A tryptophan on one of its helices is the most distinctive residue of this site on the polymerase nucleotidyl transferase domain-containing protein from bacterium BMS3Abin04. Around it lie charged side chains, hydrophobic patches and the edge of a β-strand. The structures and outcomes described here all come from computation, and no affinity has been measured.

Target sequence: MVTRETRLIIKKYILELEKNGLEISKVFLFGSHAYGTPSKDSDIDLLIISPQFDSKDREKYSAILWMATETVDYLIEPIGVGENFFNSNEFSPLLDLVKAKGLEIAA

Starting 90-residue minibinder: MNPEELVAELQARLDRAIEEILKDNPGFDIRVTVRLVGPDDDDDDEAIIRFRIRNRDLYASQKFKFDLGDVDGAFDEGRDKLLRKIDKLQ

Co-folded model of the target and the binder:
């Protein structure tokens, strides 16, 4: 189960992303915090789905992902993906794993 | 060397390493920037490495601070972290 502390950190990060203009469709937690045995030093692996990563301004929006970790928690390791690729049938071991074992974070 | 020269050296070494890595990982686009932490007297000897990593439409970034007194260590750790991230994004 995801600890209360980790859930609070993730919610703070989501709020920071939205404050900076990122439109978030879905967030998944994956990696050791979702289905492993996390330690105090384990990365908080997040997949962030946004329609803005499908846009011509996607580099601007991807920069928000990393800048927000500086404000919230350095352990956060975000990966951004557009809705088109996330909903596609293209082969991606990462997306297959997240869809199979990831935990969707409710707002 | 002064801090700016150390940053430039580390930048060039990491750029060359990325060139070699991309030969084995042709689907990736990887960029690195190395910059000094601001003009705070306590942090004059620190810098930040930032990798921007793209594989198709997956977008990731890494950053970490390092001590400019150990540029060789910073290069080794940066390269190792980058290789692990590439594996995760397969």
């Amino acid at each position: 189960m995801v600890t209360r502390e980790t859930r609070l950190i993730i919610k703070k990060y989501i709020l920071e992303l939205e404050k900076n203009g990122l439109e978030i469709s879905k967030v998944f937690l994956f990696g050791s915090h979702a289905y492993g045995t996390p330690s105090k030093d384990s990365d908080i692996d997040l997949l962030i789905i946004s329609p803005q990563f499908d846009s011509k301004d996607r580099e601007k929006y991807s920069a928000i992902l990393w800048m927000a970790t500086e404000t919230v928690d350095y352990l956060i390791e975000p990966i951004g993906v557009g809705e088109n690729f996330f909903n596609s049938n293209e082969f991606s071991p990462l997306l297959d794993l997240v869809k199979a074992k990831g935990l969707e974070i409710a707002a | 060397m002064n801090p700016e020269e150390l940053v430039a050296e580390l930048q060039a070494r990491l750029d060359r390493a990325i060139e070699e890595i991309l030969k084995d990982n042709p689907g990736f686009d990887i960029r690195v920037t190395v910059r000094l932490v601001g003009p705070d007297d306590d942090d004059d000897d620190e810098a930040i490495i930032r990798f921007r990593i793209r594989n198709r439409d997956l977008y990731a970034s890494q950053k970490f601070k390092f001590d400019l007194g150990d540029v060789d260590g910073a290069f080794d750790e940066g390269r190792d972290k980058l290789l692990r991230k590439i594996d995760k994004l397969q």

In the starting model, the binder's third strand pairs with the target's backbone through Y59 and target G80. Binder R50 and S61 lie against the tryptophan, target W66, while binder L58 and L89 meet target I79. Every replacement is in the binder, and each mutant is made from, and compared with, the running best.

The first mutant combines R52→Q, Y59→E and Q90→R, and is predicted to bind about as well as the start. The new glutamate keeps the backbone pairing and forms a salt bridge with target R58, but binder L58 leaves target L94 and L95. Positions 52 and 90 have little contact before or after. The start remains the running best.

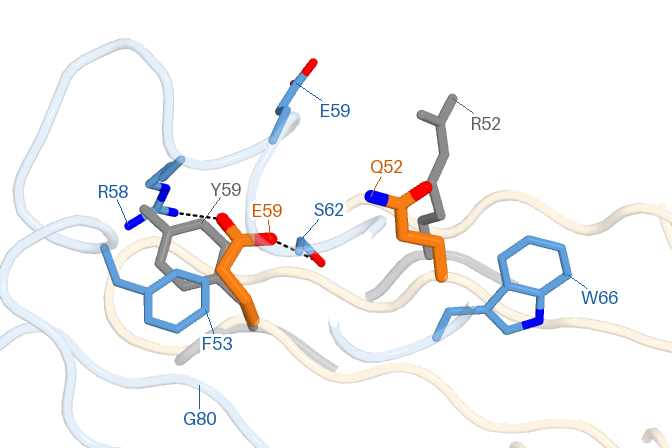
Y59→E and R52→Q beside target R58, S62 and W66, with old side chains gray, new ones orange and target residues blue. In every panel, a dashed line is a polar contact in that particular model; the text counts only contacts that most of the models share.

Y59→N alone is predicted to bind better and becomes the running best. Asparagine gives up the tyrosine's contacts with target R58 and S62, but stays against target F53 and adds a hydrogen bond to the backbone of target G80. The backbone of binder N55 and R56 now bonds to target R58. A short amide probably suits this spot because it can reinforce the strand pairing.

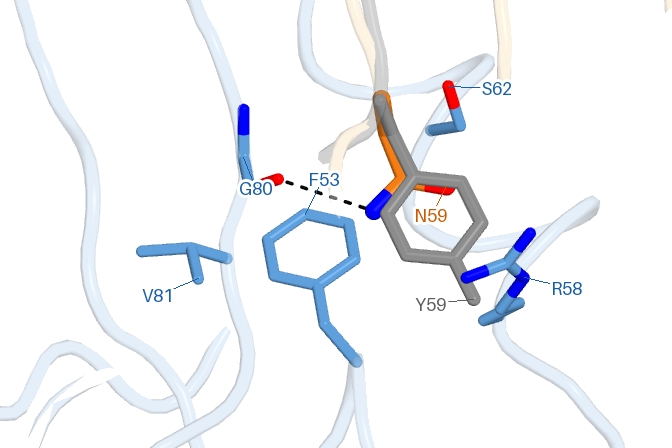
Y59→N with target F53, R58, S62 and G80.

Together, R52→Q, R54→E and S61→K are expected to reduce affinity greatly, and are dropped. Binder R52 and S61 previously touched target W66, and R54 formed a salt bridge with target E59. Charge repulsion at 54 or crowding at 61 is plausible, but the mutant cannot be placed reliably enough to tell.

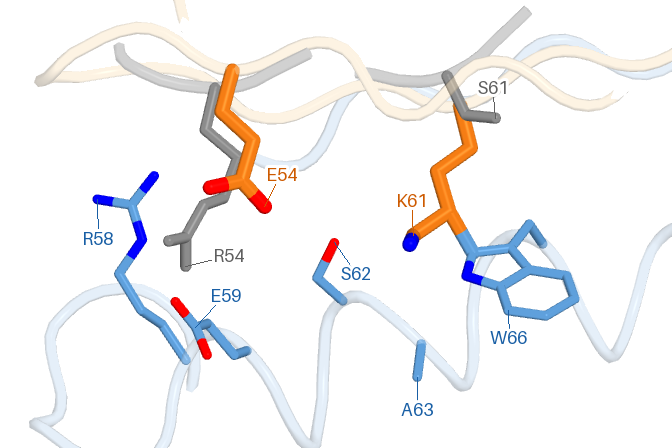
S61→K and R54→E near target E59, S62 and W66.

With R54→W, the binder is predicted to bind worse, so arginine stays. The indole on the second strand still touches target E59 but cannot form the salt bridge, and its bulk apparently offers nothing in exchange.

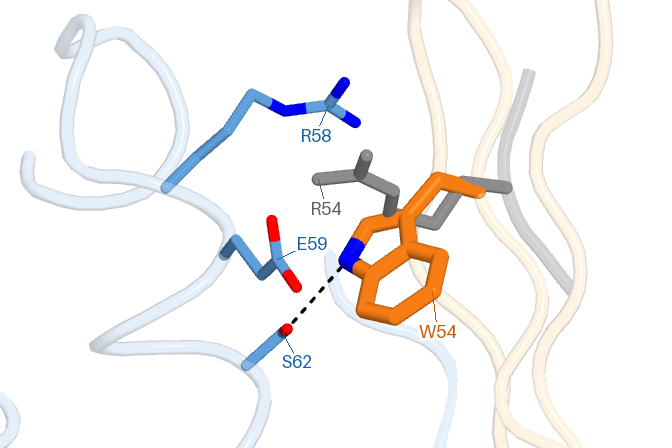
R54→W beside target R58, E59 and S62.

R54→Q is expected to enhance affinity and is carried forward. Glutamine also gives up the salt bridge, but it hydrogen-bonds to target S62, while binder R52 shifts from target W66 to pair with target E59. Position 54 therefore seems not to need a charge when it makes a useful polar contact and a neighbor takes over the acid.

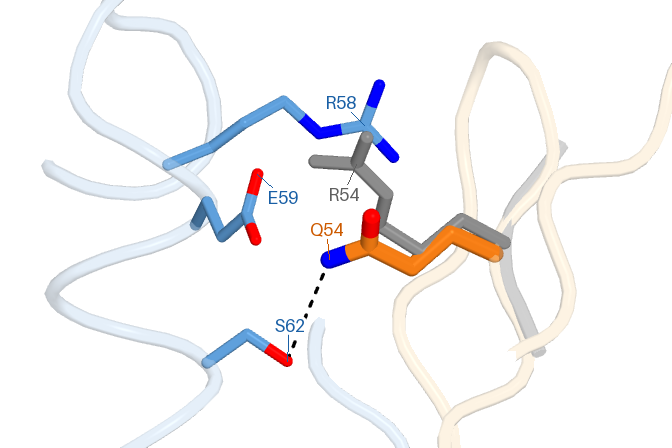
R54→Q beside target R58, E59 and S62.

The pair D57→E and K63→V is predicted to bind better, and both join the running best. On the third strand, valine trades the lysine's hydrogen bond to target T69 for close packing against target T69, E70 and Y74. In the loop, glutamate keeps the contact with target F85 and, in this model, avoids the aspartate's closeness to acidic target E90. Either could contribute.

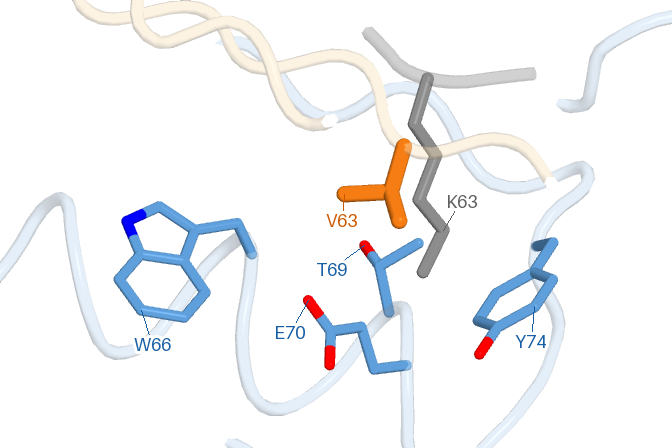
K63→V among target W66, T69, E70 and Y74.

Predicted affinity is essentially unchanged by R35→A, I48→V and Q62→M, which are not kept. Alanine removes a salt bridge to target E70, and methionine loses a hydrogen bond to target E77 while still touching it. Valine reaches target Y74 as isoleucine does. Binder R50 settles closer against target E70, perhaps offsetting the losses.

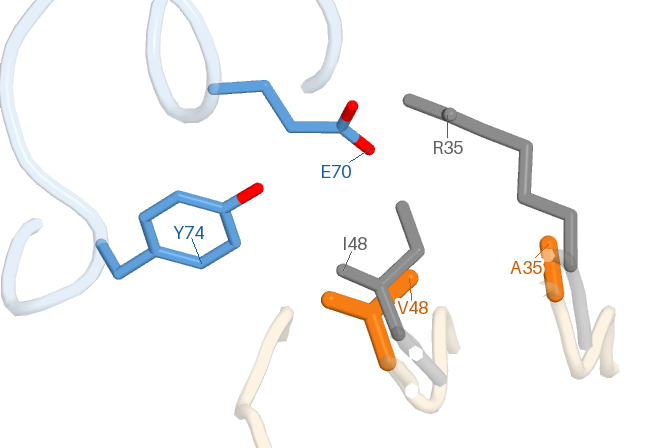
I48→V and R35→A near target E70 and Y74.

R31→K leaves predicted binding about the same and is set aside. Neither basic side chain makes a lasting contact with the target from this first-strand position.

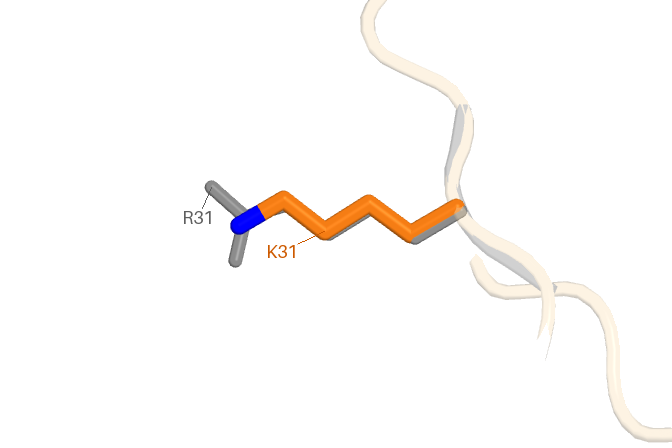
R31→K, with no target residue near enough to draw.

For D44→G, no real change in affinity is expected, and the running best stands. This loop position is away from the interface with either residue.

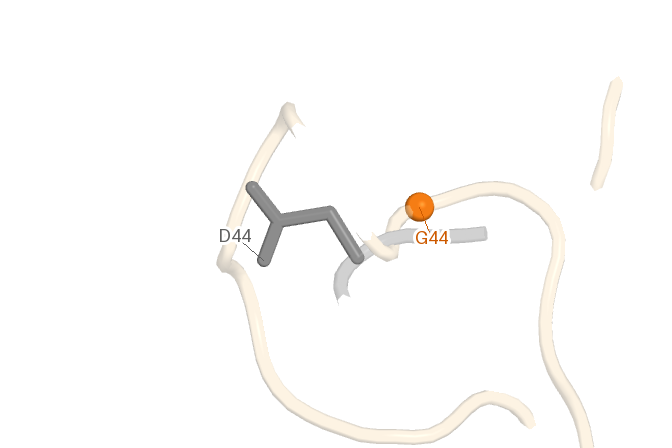
D44→G, with no target residue close enough to show.

A mutant carrying N59→S and K65→Y is predicted to bind far worse and is discarded. Serine retains the backbone pairing and the hydrogen bonds that N59 by now makes to target R58 and S62. However, it loses the packing against target F53 and the extra bond to target G80. Tyrosine gives up the lysine's contact with target Y74, and binder S61 no longer pairs with target P78. The strand seems to loosen, though the blame cannot be divided.

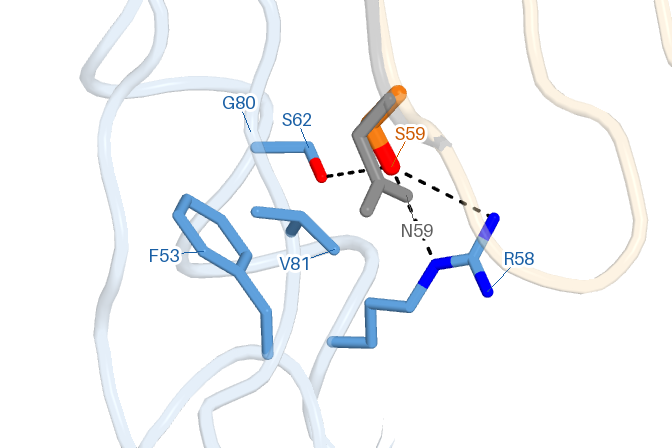
N59→S with target F53, R58, S62 and G80.

R52→F with L89→Q is expected to reduce affinity sharply, and neither is retained. Phenylalanine touches target E59 without the arginine's salt bridge, and polar glutamine on the second helix only grazes target I79, where leucine sat snugly. Binder R35 and R50 also lose their salt bridges to target E70. New polar contacts elsewhere apparently do not compensate.

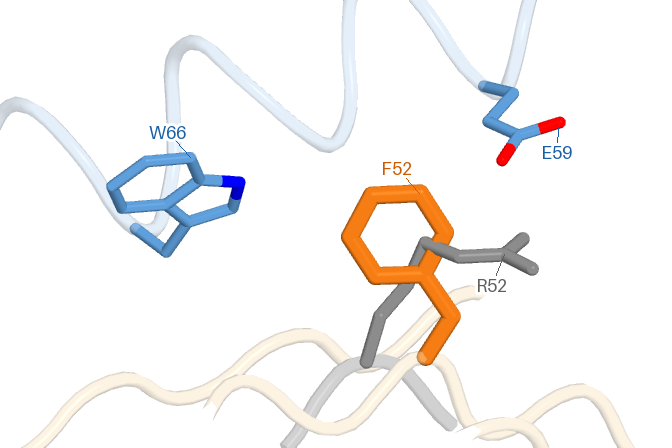
R52→F near target E59 and W66.

Combining S61→L and V63→Y gives a mutant predicted to bind much worse, leaving the running best unchanged. Leucine still touches target W66, but the backbone bond to target P78 is gone. Tyrosine adds hydrogen bonds to target E70 and Y74 while leaving target T69, and binder N59 parts from target F53. The added bulk may push the strand out of its seat.

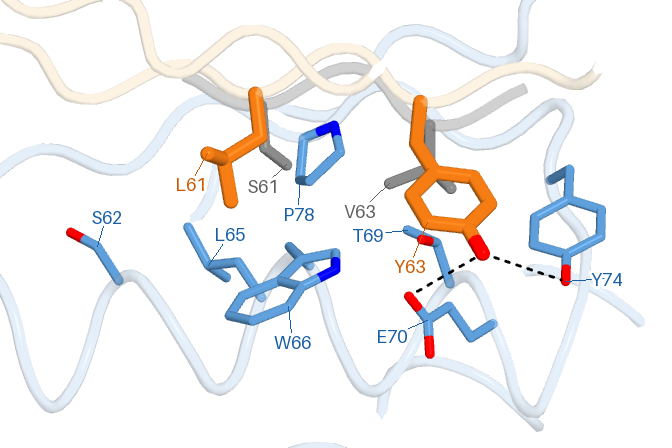
V63→Y and S61→L among target W66, T69, E70, Y74 and P78.

K65→V is predicted to bind much like the running best and is not adopted. Both side chains rest against target Y74, suggesting that the lysine's charge matters little.

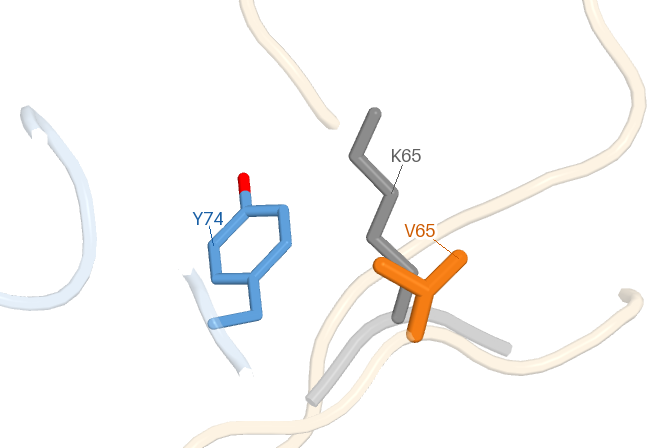
K65→V beside target Y74.

Little change in affinity is expected from R35→Y with E57→D, and the pair is left behind. Tyrosine substitutes a hydrogen bond for the salt bridge to target E70. Aspartate keeps target F85 but again sits near the negative charge of target E90. This hints, without proving it, that K63→V supplied more of the earlier gain than D57→E.

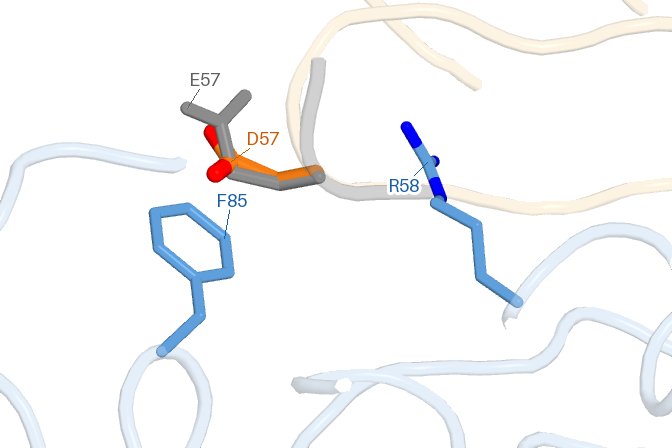
E57→D near target R58 and F85.

I48→V, S61→A and K88→V together are expected to enhance affinity, and all enter the running best. Alanine keeps the backbone bond to target P78 and nestles against both that proline and target W66. At 88, a salt bridge to target D45 gives way to hydrophobic contact with target L94, while position 48 still meets target Y74. Binder V63 now reaches target W66, and binder K81 pairs with target D43 and E77. Closer nonpolar packing is a likely cause, but no replacement is isolated.

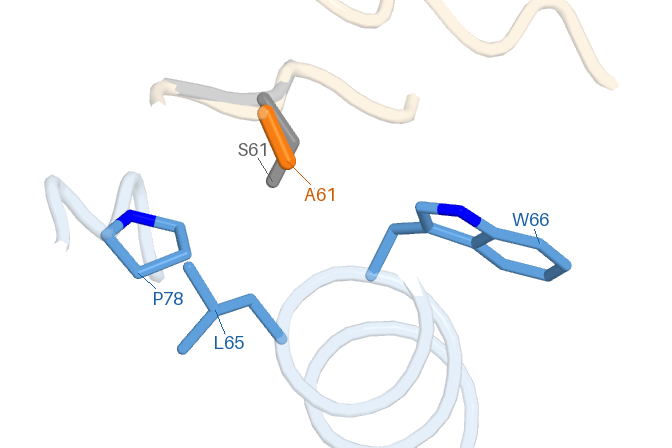
S61→A with target L65, W66 and P78.

With K65→R, predicted binding hardly moves, and lysine stays. Arginine lies against target Y74 just as lysine and valine do.

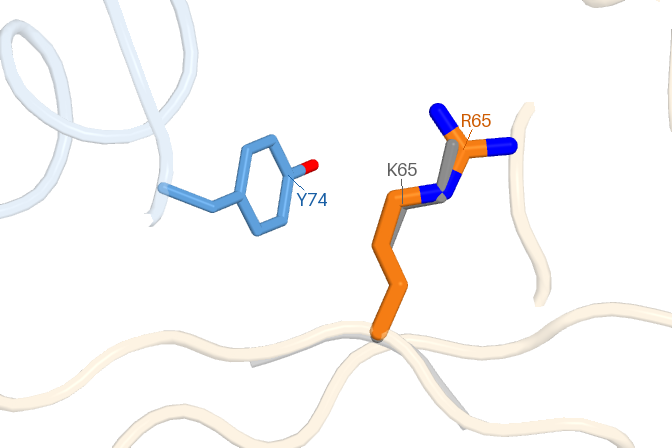
K65→R beside target Y74.

The replacements F51→I and F75→R are predicted to bind far worse as a pair and are dropped. Neither phenylalanine has a persistent target contact, and the mutant has no dependable bound model, so contacts do not explain the result. These rings, on the second strand and second helix, may support the binder's own core.

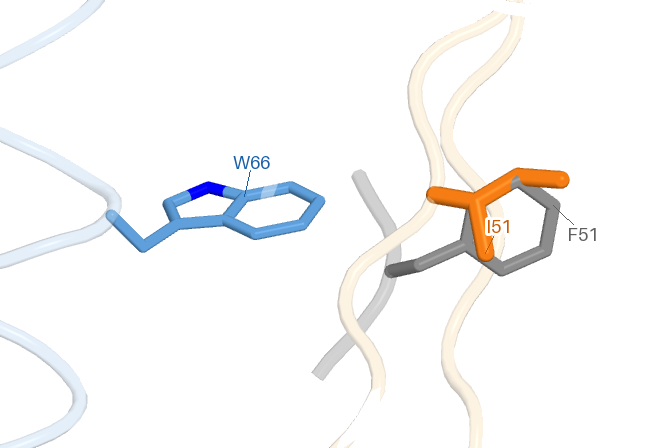
F51→I, with target W66 nearby.

A large reduction in affinity is expected for R52→A, N59→S and A61→L, so the running best holds. Alanine loses the salt bridge to target E59, and serine again loses target F53 and the extra bond to target G80. Leucine keeps the backbone pairing this time and reaches target T69, but binder V63 loses target W66, T69 and E70. Leucine may be displacing its neighbor, although any of the replacements could be costly.

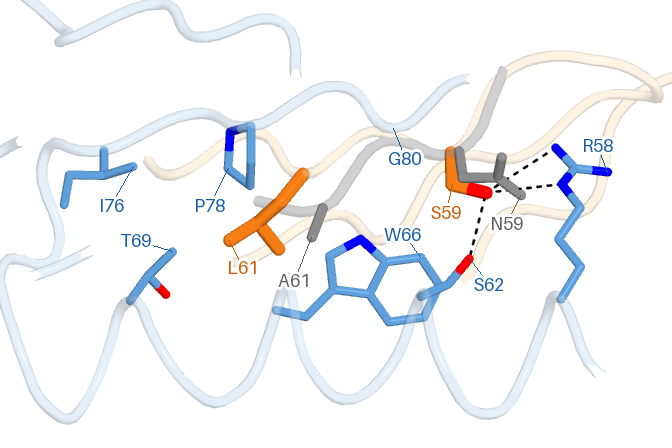
N59→S and A61→L along target S62, W66, T69, P78 and G80.

Q62→M alone is predicted to bind about equally well and is not kept. Methionine lies more fully against target E77 than glutamine does, to no evident benefit.

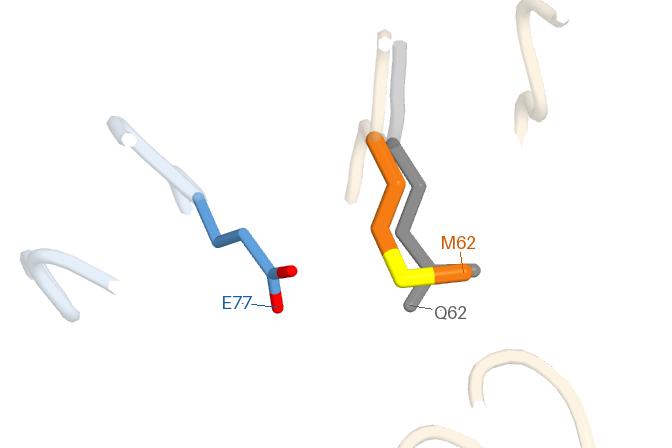
Q62→M beside target E77.

The overall best carries I48→V, R54→Q, D57→E, Y59→N, S61→A, K63→V and K88→V. It is predicted to bind far better than the start, and its interface is modelled with confidence.

Final sequence: MNPEELVAELQARLDRAIEEILKDNPGFDIRVTVRLVGPDDDDDDEAVIRFRIQNRELNAAQVFKFDLGDVDGAFDEGRDKLLRKIDVLQ

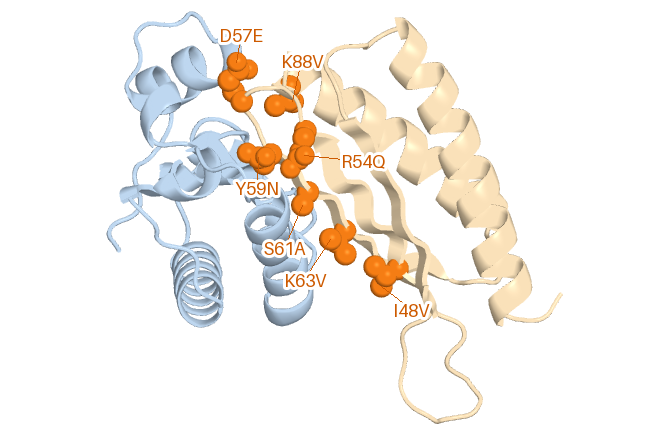
The final complex, with the target pale blue, the binder pale orange and side chains that differ from the start as orange spheres.

The predictions favor a binder strand that pairs with target G80 and P78 and carries compact side chains. Asparagine suits binder position 59, where it bonds to the target backbone and touches target F53, and glutamine suits 54, beside target S62. These have the clearest support, as each helps on its own. Alanine at 61 and valine at 63, favored within combinations, fit against target W66 and its neighbors.

Around that strand, the favored design puts hydrophobic binder residues 58, 88 and 89 against target I79, V81 and L94, and 48 against target Y74. Binder arginines 50 and 52 meet target E70 and E59, and lysines 81 and 85 meet target D43, D45 and E77. Binder positions 31, 44, 62 and 65 accept the single replacements tried.

The predictions argue against tryptophan at binder position 54. With less certainty, because they appear only in combinations, they also disfavor serine at 59, large side chains at 61 or 63, glutamine at 89, and loss of the phenylalanines at 51 and 75.